Shaping a nanobody against ClpS

A methionine at the end of a helix marks this site on ClpS, the ATP-dependent Clp protease adapter protein from Nitrobacter. A short loop follows it, and a second helix runs nearby. Our binder is a nanobody of 120 residues that approaches this surface with all three CDR loops. The structures here are computed, and every effect on binding is a prediction from a modelled interface rather than a measurement.

Target sequence: MSDIAVKPRTKAENKIERPRLYKVILHNDDFTPREFVVAVLMAEFNMTDGQAHKVMITADRLGSCVVGVFARDIAETKATRATDAGRSMGFPLLFTTEPEE

Starting nanobody: EVQLVESGGGLVQPGGSLRLSCTTSTSLFTIKTIGWYRQAPGKQRELVASINVHGRTDYADSMKGRFTISRDNARNTVFLEMNNLTTEDTAVYYCNAEVLGPNLRSEDYWGQGTQVTVSS

Modelled complex:
Amino acid sequence: MSDIAVKPRTKAENKIERPRLYKVILHNDDFTPREFVVAVLMAEFNMTDGQAHKVMITADRLGSCVVGVFARDIAETKATRATDAGRSMGFPLLFTTEPEE
Amino acid sequence: EVQLVESGGGLVQPGGSLRLSCTTSTSLFTIKTIGWYRQAPGKQRELVASINVHGRTDYADSMKGRFTISRDNARNTVFLEMNNLTTEDTAVYYCNAEVLGPNLRSEDYWGQGTQVTVSS
């Protein structure tokens, strides 16, 4: 009368668990002015002028550049605000998030 | 803390021309809309012309064909070319910019104004 139930395997967790972090990634495009990208990087990601220019140049060269690493909710909020700043100006500026690992 | 500095005002005879300049302390690429308003004595401030970050212009109907707004992104400067001036154009002309601020919100900034006087 009794069935043998197959229990799902529970993965063992590490003794110390750290919050999963998320990269925020700037994507290059050919339409957003460089000065605007720099301004957003300085405003949203607290970069100096020099840091922002290096990120922008890297994104231009490689197609994208990581601009910061944050907890998930913070990374998503920053990416959304930065992307929306571009949209409000009519630019196709894009920031995305992805897990760091 | 964005500064707008107007110049180019002065005294001109009817039928004359003036070129106003507005120089900004920030890149024009962070300014959504910038333009000119004027206020004559006893009148309300009125839009003259504006230009957006994409180069699209807007003119008050009474200024069309006489006034031209333009931008020089390299110099962070916006110009107003005023032609065929009449005494009705006598006013203080103010530069106004809607700028993306440090919190990524739009903020309005005004210059101190420059006097344009059209008189015989």

Residues are numbered sequentially along each chain, with no antibody numbering scheme. Each round makes one substitution in the nanobody and compares it with the reference, the best design up to that point.

1. How is binding affected by F29T? Prediction: negatively. In CDR1, the binder's F29 rests against the target's P33 and E35, while threonine reaches only P33. Trading a nonpolar ring for a small polar side chain probably makes a poorer cover for this patch. F29 stays.

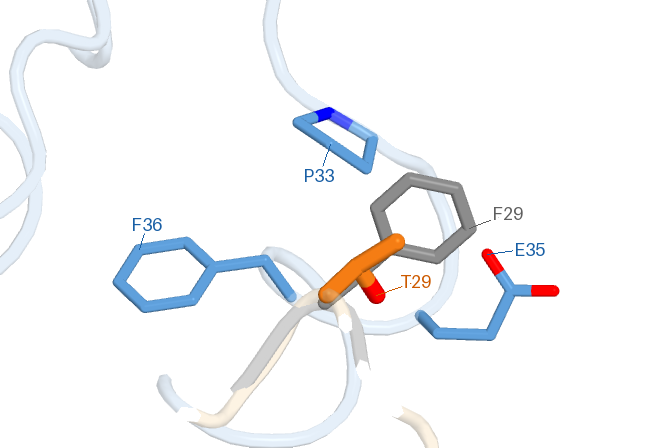
F29T beside target P33, E35 and F36, with the old side chain in gray, the new one in orange and the target's residues in blue. Dashes in these pictures mark polar contacts in a single prediction; a bond that most other predictions lack is treated as absent in the text.

2. How does the T30L variant compare with the reference in affinity? Prediction: it outperforms the reference. The binder's T30, also in CDR1, touches the target's F36. Leucine keeps that contact and extends to A39, plausibly a better match for this nonpolar face of the helix. Elsewhere, binder K32 gains a hydrogen bond to the backbone of target S88, and binder S27 stops leaning on target E35. T30L is carried forward.

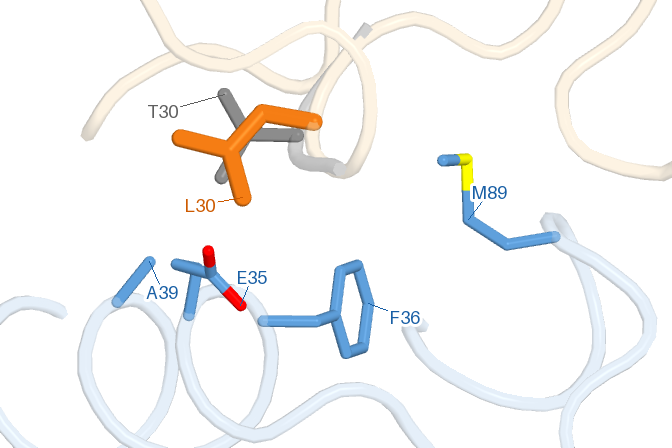
T30L with target E35, F36, A39 and M89.

3. Does S106F improve recognition of the target? Prediction: yes, recognition improves. Serine at this CDR3 position makes no lasting contact, whereas phenylalanine settles against the target's M89. Methionine's flexible, sulfur-containing side chain is a good partner for an aromatic ring. That pairing seems to outweigh two losses: binder F29 leaves target E35, and binder K32 gives up its bond to target S88. S106F joins the reference.

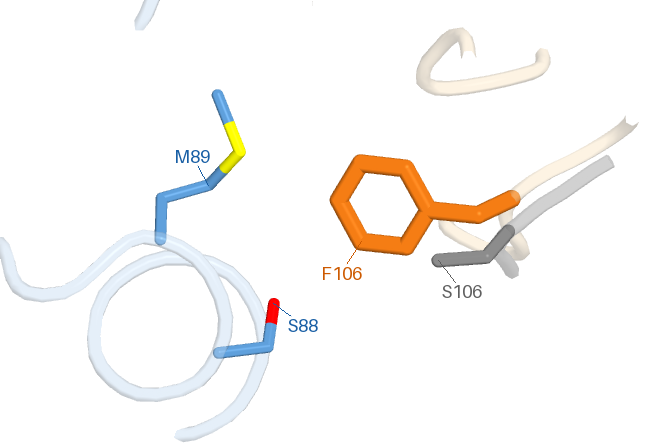
S106F with target S88 and M89.

4. Would L30F be a gain or a loss for binding? Prediction: a large loss. Phenylalanine keeps the CDR1 leucine's contacts with target F36 and A39 and adds E35. Binder F29 and F106 pick up target E35 and S88 respectively, while binder L104 loses target E44. The contacts alone don't explain so steep a drop, though a rigid ring may fit this space badly and shift the loops around it. L30 stays.

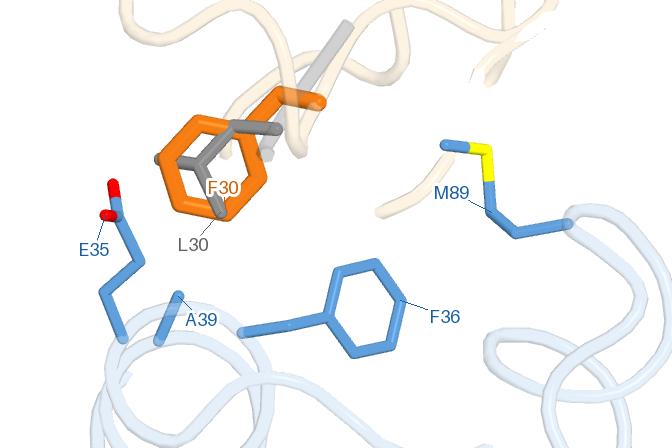
L30F with target E35, F36, A39 and M89.

5. How does binding shift, if at all, with S27E? Prediction: it shifts sharply downward. In the current reference, S27 of CDR1 sits against the target's E35 and hydrogen bonds to it. Glutamate holds no stable contact, probably because the two negative charges repel. Its neighbours rearrange too: binder F29 moves from target P33 to E35 and F36, and binder L30 loses target A39. We keep S27.

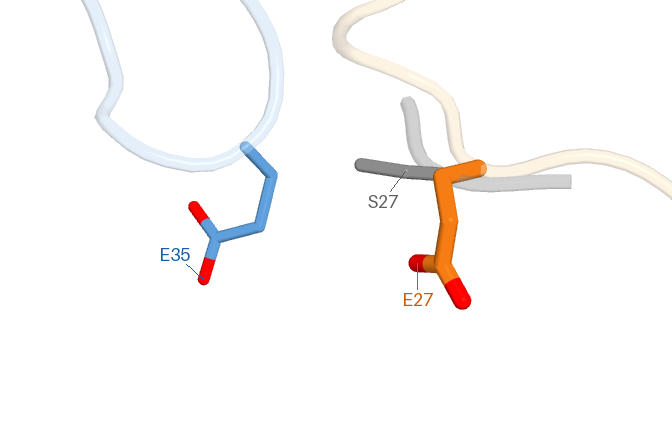
S27E with target E35.

6. What does L104F do to binding? Prediction: it strengthens it. The binder's L104, in CDR3, lies against target V40, A43 and E44. Phenylalanine keeps these and also reaches R81 and A85, so its broad ring appears to bridge the two helices. Elsewhere, binder F29 meets target E35, binder L100 meets target M89, and binder K32 recovers its bond to the target's S88 backbone. L104F is carried forward.

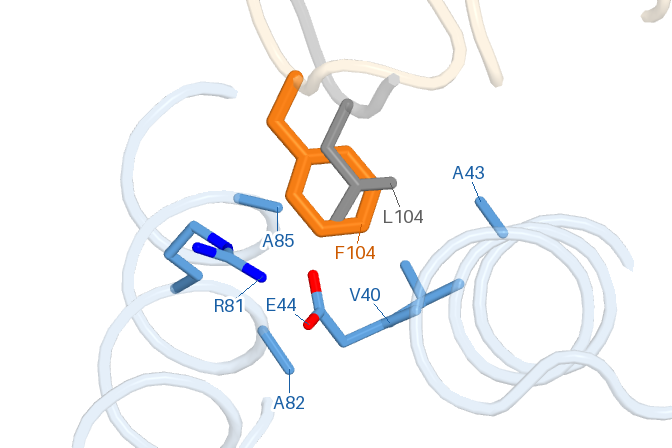
L104F with target V40, A43, E44, R81, A82 and A85.

7. How does F106N measure up to the reference in affinity? Prediction: it falls short. The binder's F106 now covers target S88 and M89, and asparagine engages neither in a lasting way. With serine also making no steady contact here, the likely lesson is that small polar side chains leave useful surface around the methionine uncovered. F106 stays.

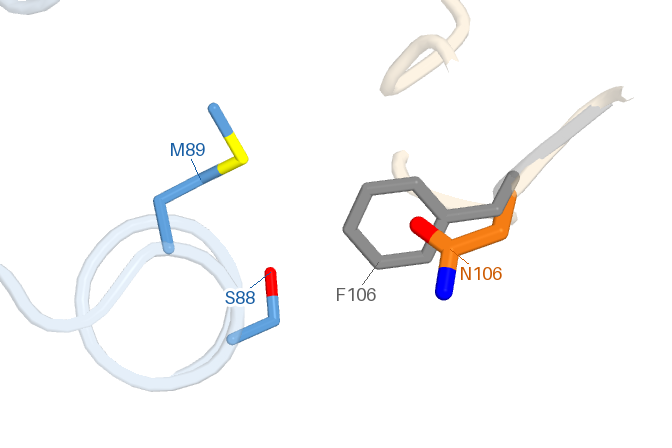
F106N with target S88 and M89.

8. Does I31L give better recognition of the target? Prediction: no, recognition worsens. Both isoleucine and leucine at this CDR1 position only graze the target's M89, so the contacts don't account for the result. The two differ in where they branch, which might matter for how the loop is supported. I31 stays.

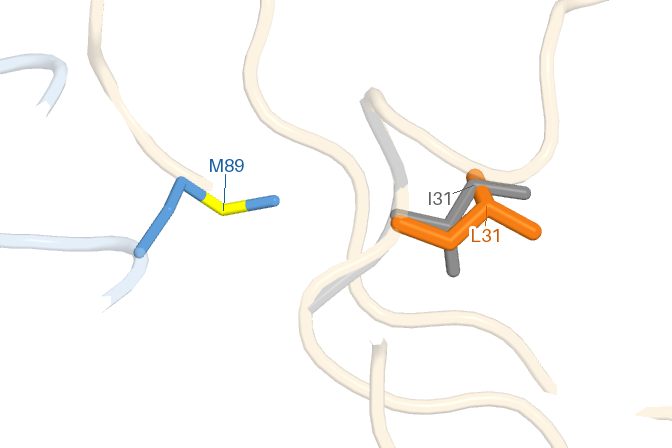
I31L with target M89.

9. Is L30W a gain or a loss for binding? Prediction: a heavy loss. Like the binder's leucine, tryptophan touches target F36 and A39, but it also extends to V40. Binder F104 loses its own contact with V40, while binder L100 gains target A85. The big ring may be intruding on space that CDR3 uses. Together with L30F, this suggests that position 30 has room for leucine but not for an aromatic. We keep L30.

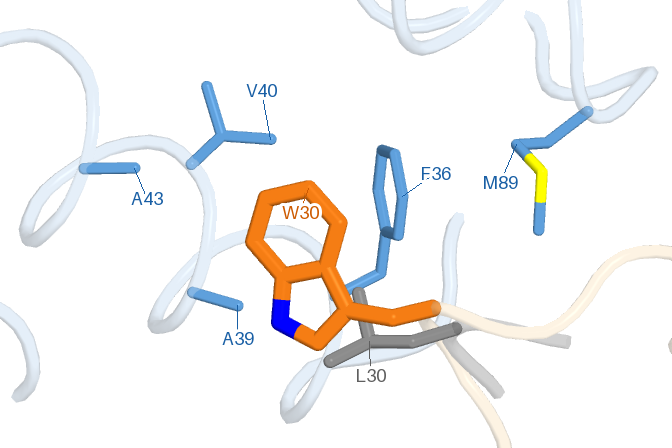
L30W with target F36, A39, V40, A43 and M89.

10. Which way, if any, does binding move with F104N? Prediction: far downward. Asparagine forms a hydrogen bond to target E44 but gives up the ring's spread across V40, A43, E44, R81 and A85. The binder also loses the bond from K32 to target S88, L100's contact with target M89 and F106's with S88. A polar link is apparently a poor exchange for filling the space between the helices. F104 stays.

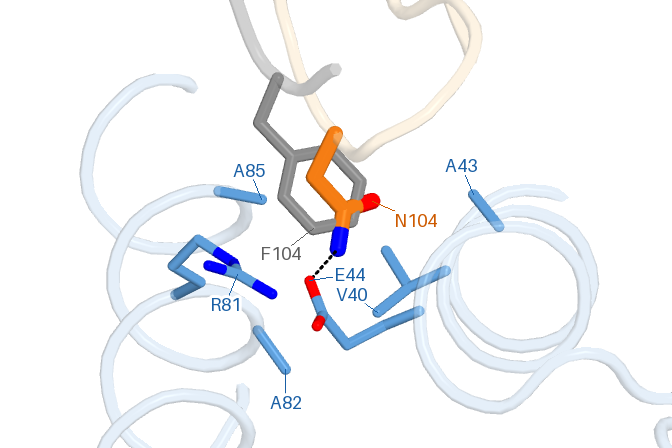
F104N with target V40, A43, E44, R81, A82 and A85.

11. How is binding affected by L100S? Prediction: very negatively. The binder's L100, in CDR3, nestles against target F36 and M89, joining nonpolar residues from both helices. Serine hardly reaches either, and probably leaves a gap in the middle of the interface. Binder F29 also loses target E35, and binder F104 loses target R81. L100 stays.

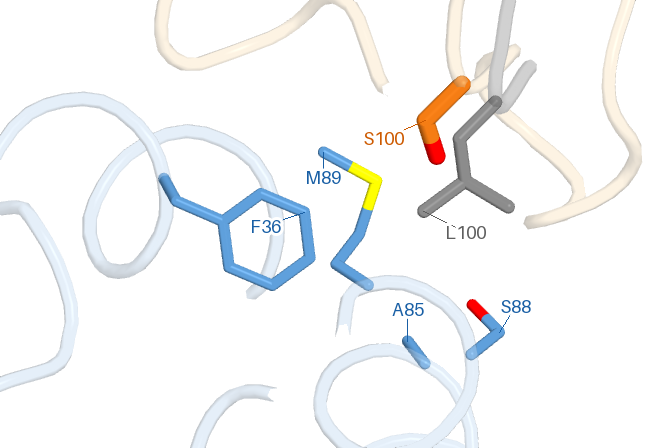
L100S with target F36, A85, S88 and M89.

12. How does the S27T variant compare with the reference in affinity? Prediction: it matches the reference closely. Threonine, like the binder's serine, offers a hydroxyl and hydrogen bonds to target E35. Set beside S27E, this suggests that a small, neutral donor suits the position, with or without an extra methyl group. The reference keeps S27.

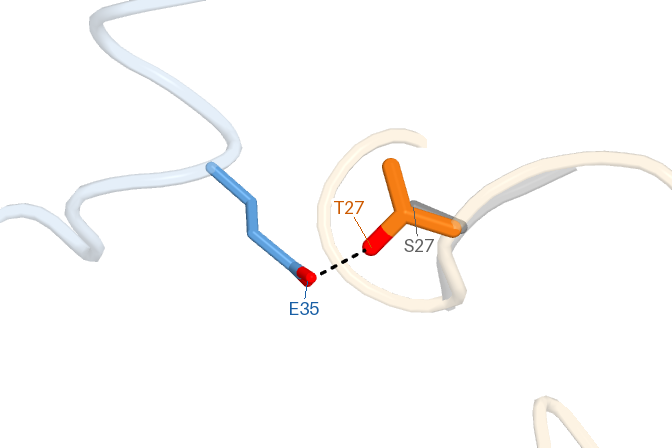
S27T with target E35.

13. Does F104I improve recognition of the target? Prediction: no, it makes recognition worse. Isoleucine holds on to target E44, R81 and A85 but loses V40 and A43. As with asparagine, binder K32 and F106 let go of target S88, and binder L100 of target M89. Being hydrophobic seems insufficient here, since neither leucine nor isoleucine covers the whole patch that the ring does. We keep F104.

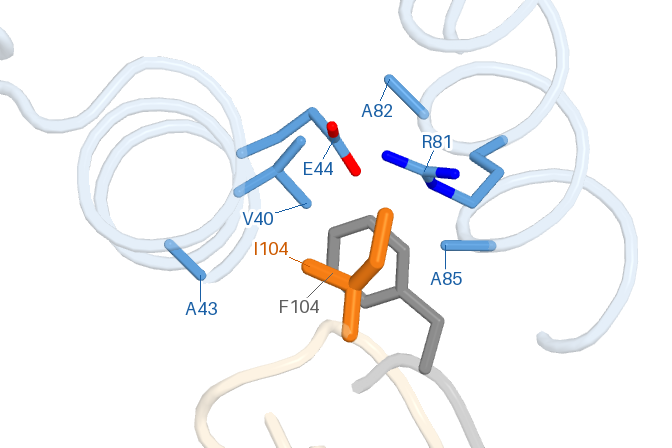
F104I with target V40, A43, E44, R81, A82 and A85.

14. Would P102V be a gain or a loss for binding? Prediction: neither one. Proline at this CDR3 position just brushes the target's A43, and so does valine. The position appears peripheral, and the loop seems to manage without proline's rigidity. With no clear advantage to the change, P102 stays.

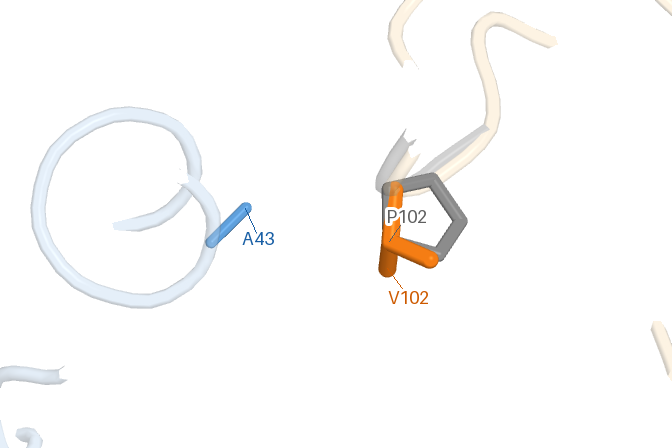
P102V with target A43.

15. How does binding shift, if at all, with V53A? Prediction: it shifts downward. The binder's V53, in CDR2, fits against target M89 and F91, and alanine is too short to do more than skim them. Binder L100 also loses M89, and binder K32 loses its bond to target S88. Valine's branches probably help close the nonpolar cluster around the methionine. V53 stays.

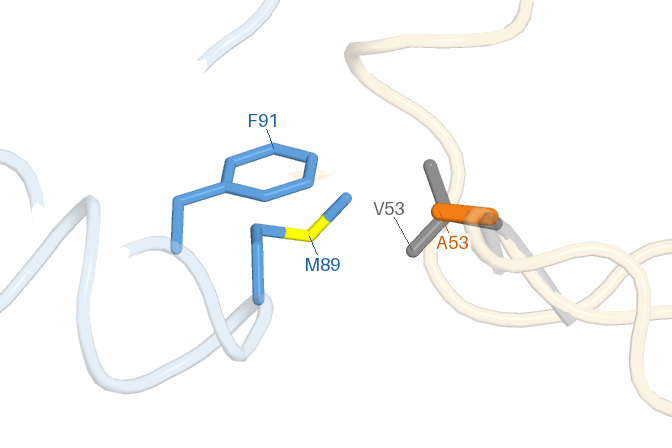
V53A with target M89 and F91.

16. What does F29V do to binding? Prediction: very little. Valine retains the CDR1 phenylalanine's contacts with target P33 and E35 and adds F36, so a ring seems unnecessary. Threonine is about the size of valine yet fared worse, which points to nonpolar character as the requirement, although that round used an earlier reference. F29 stays.

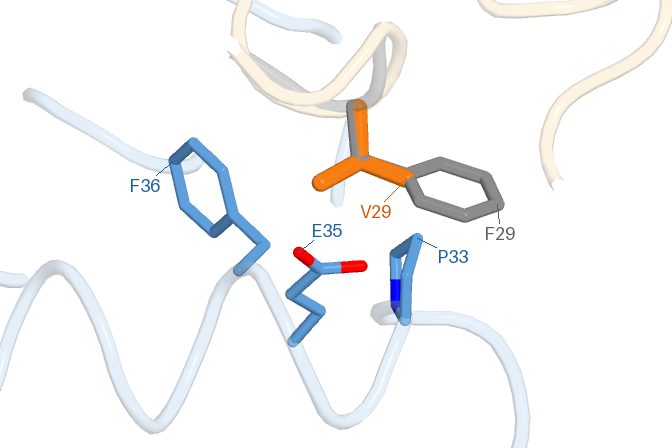
F29V with target P33, E35 and F36.

17. How does K32R measure up to the reference in affinity? Prediction: the two are about level. In CDR1, the binder's K32 lies along target M89 and hydrogen bonds to the backbone of S88. Arginine keeps the M89 contact but lacks the bond. A long side chain beside the methionine may be enough, and the bond itself looks dispensable. The reference keeps K32.

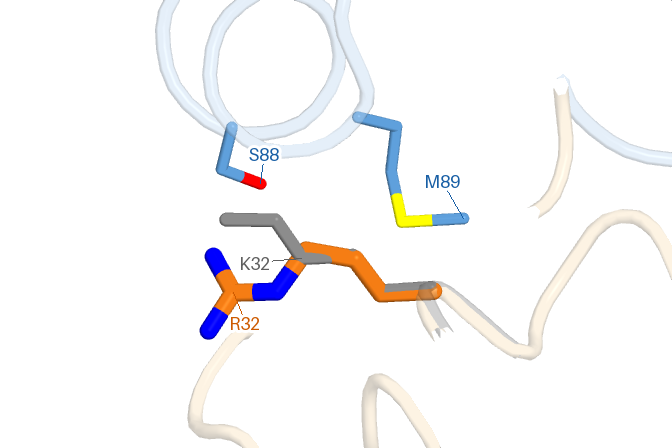
K32R with target S88 and M89.

The best design overall is the reference from round 6, carrying T30L, S106F and L104F. It is predicted to bind far better than the starting nanobody, and its interface is modelled with confidence.

Final nanobody: EVQLVESGGGLVQPGGSLRLSCTTSTSLFLIKTIGWYRQAPGKQRELVASINVHGRTDYADSMKGRFTISRDNARNTVFLEMNNLTTEDTAVYYCNAEVLGPNFRFEDYWGQGTQVTVSS

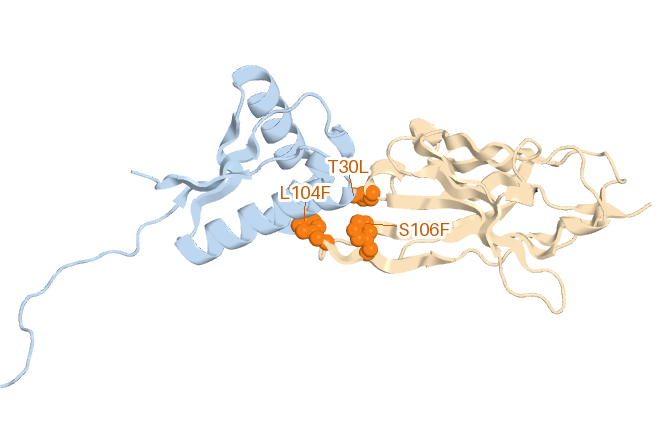
The whole final complex, with the target in pale blue, the binder in pale orange and the side chains that differ from the start as orange spheres.

So what does ClpS want from a binder? The predictions favor a largely nonpolar surface, sized to each spot. In the binder's CDR3, that means phenylalanine at 104 to bridge the helices, leucine at 100 against target F36 and M89, and phenylalanine at 106 over target S88 and M89. In CDR2, they favor valine at 53 against target M89 and F91. Binder H54 hydrogen bonds to the M89 backbone, but no round tests its contribution.

In CDR1, the predictions favor leucine at 30 against target F36 and A39, a nonpolar residue at 29 by target P33, and serine or threonine at 27 to bond with target E35. Isoleucine is preferred to leucine at 31, while 32 accepts lysine or arginine and CDR3's 102 accepts proline or valine. They argue against an acid facing target E35, an aromatic ring at binder position 30, alanine at 53, and small polar side chains at 29, 100, 104 or 106.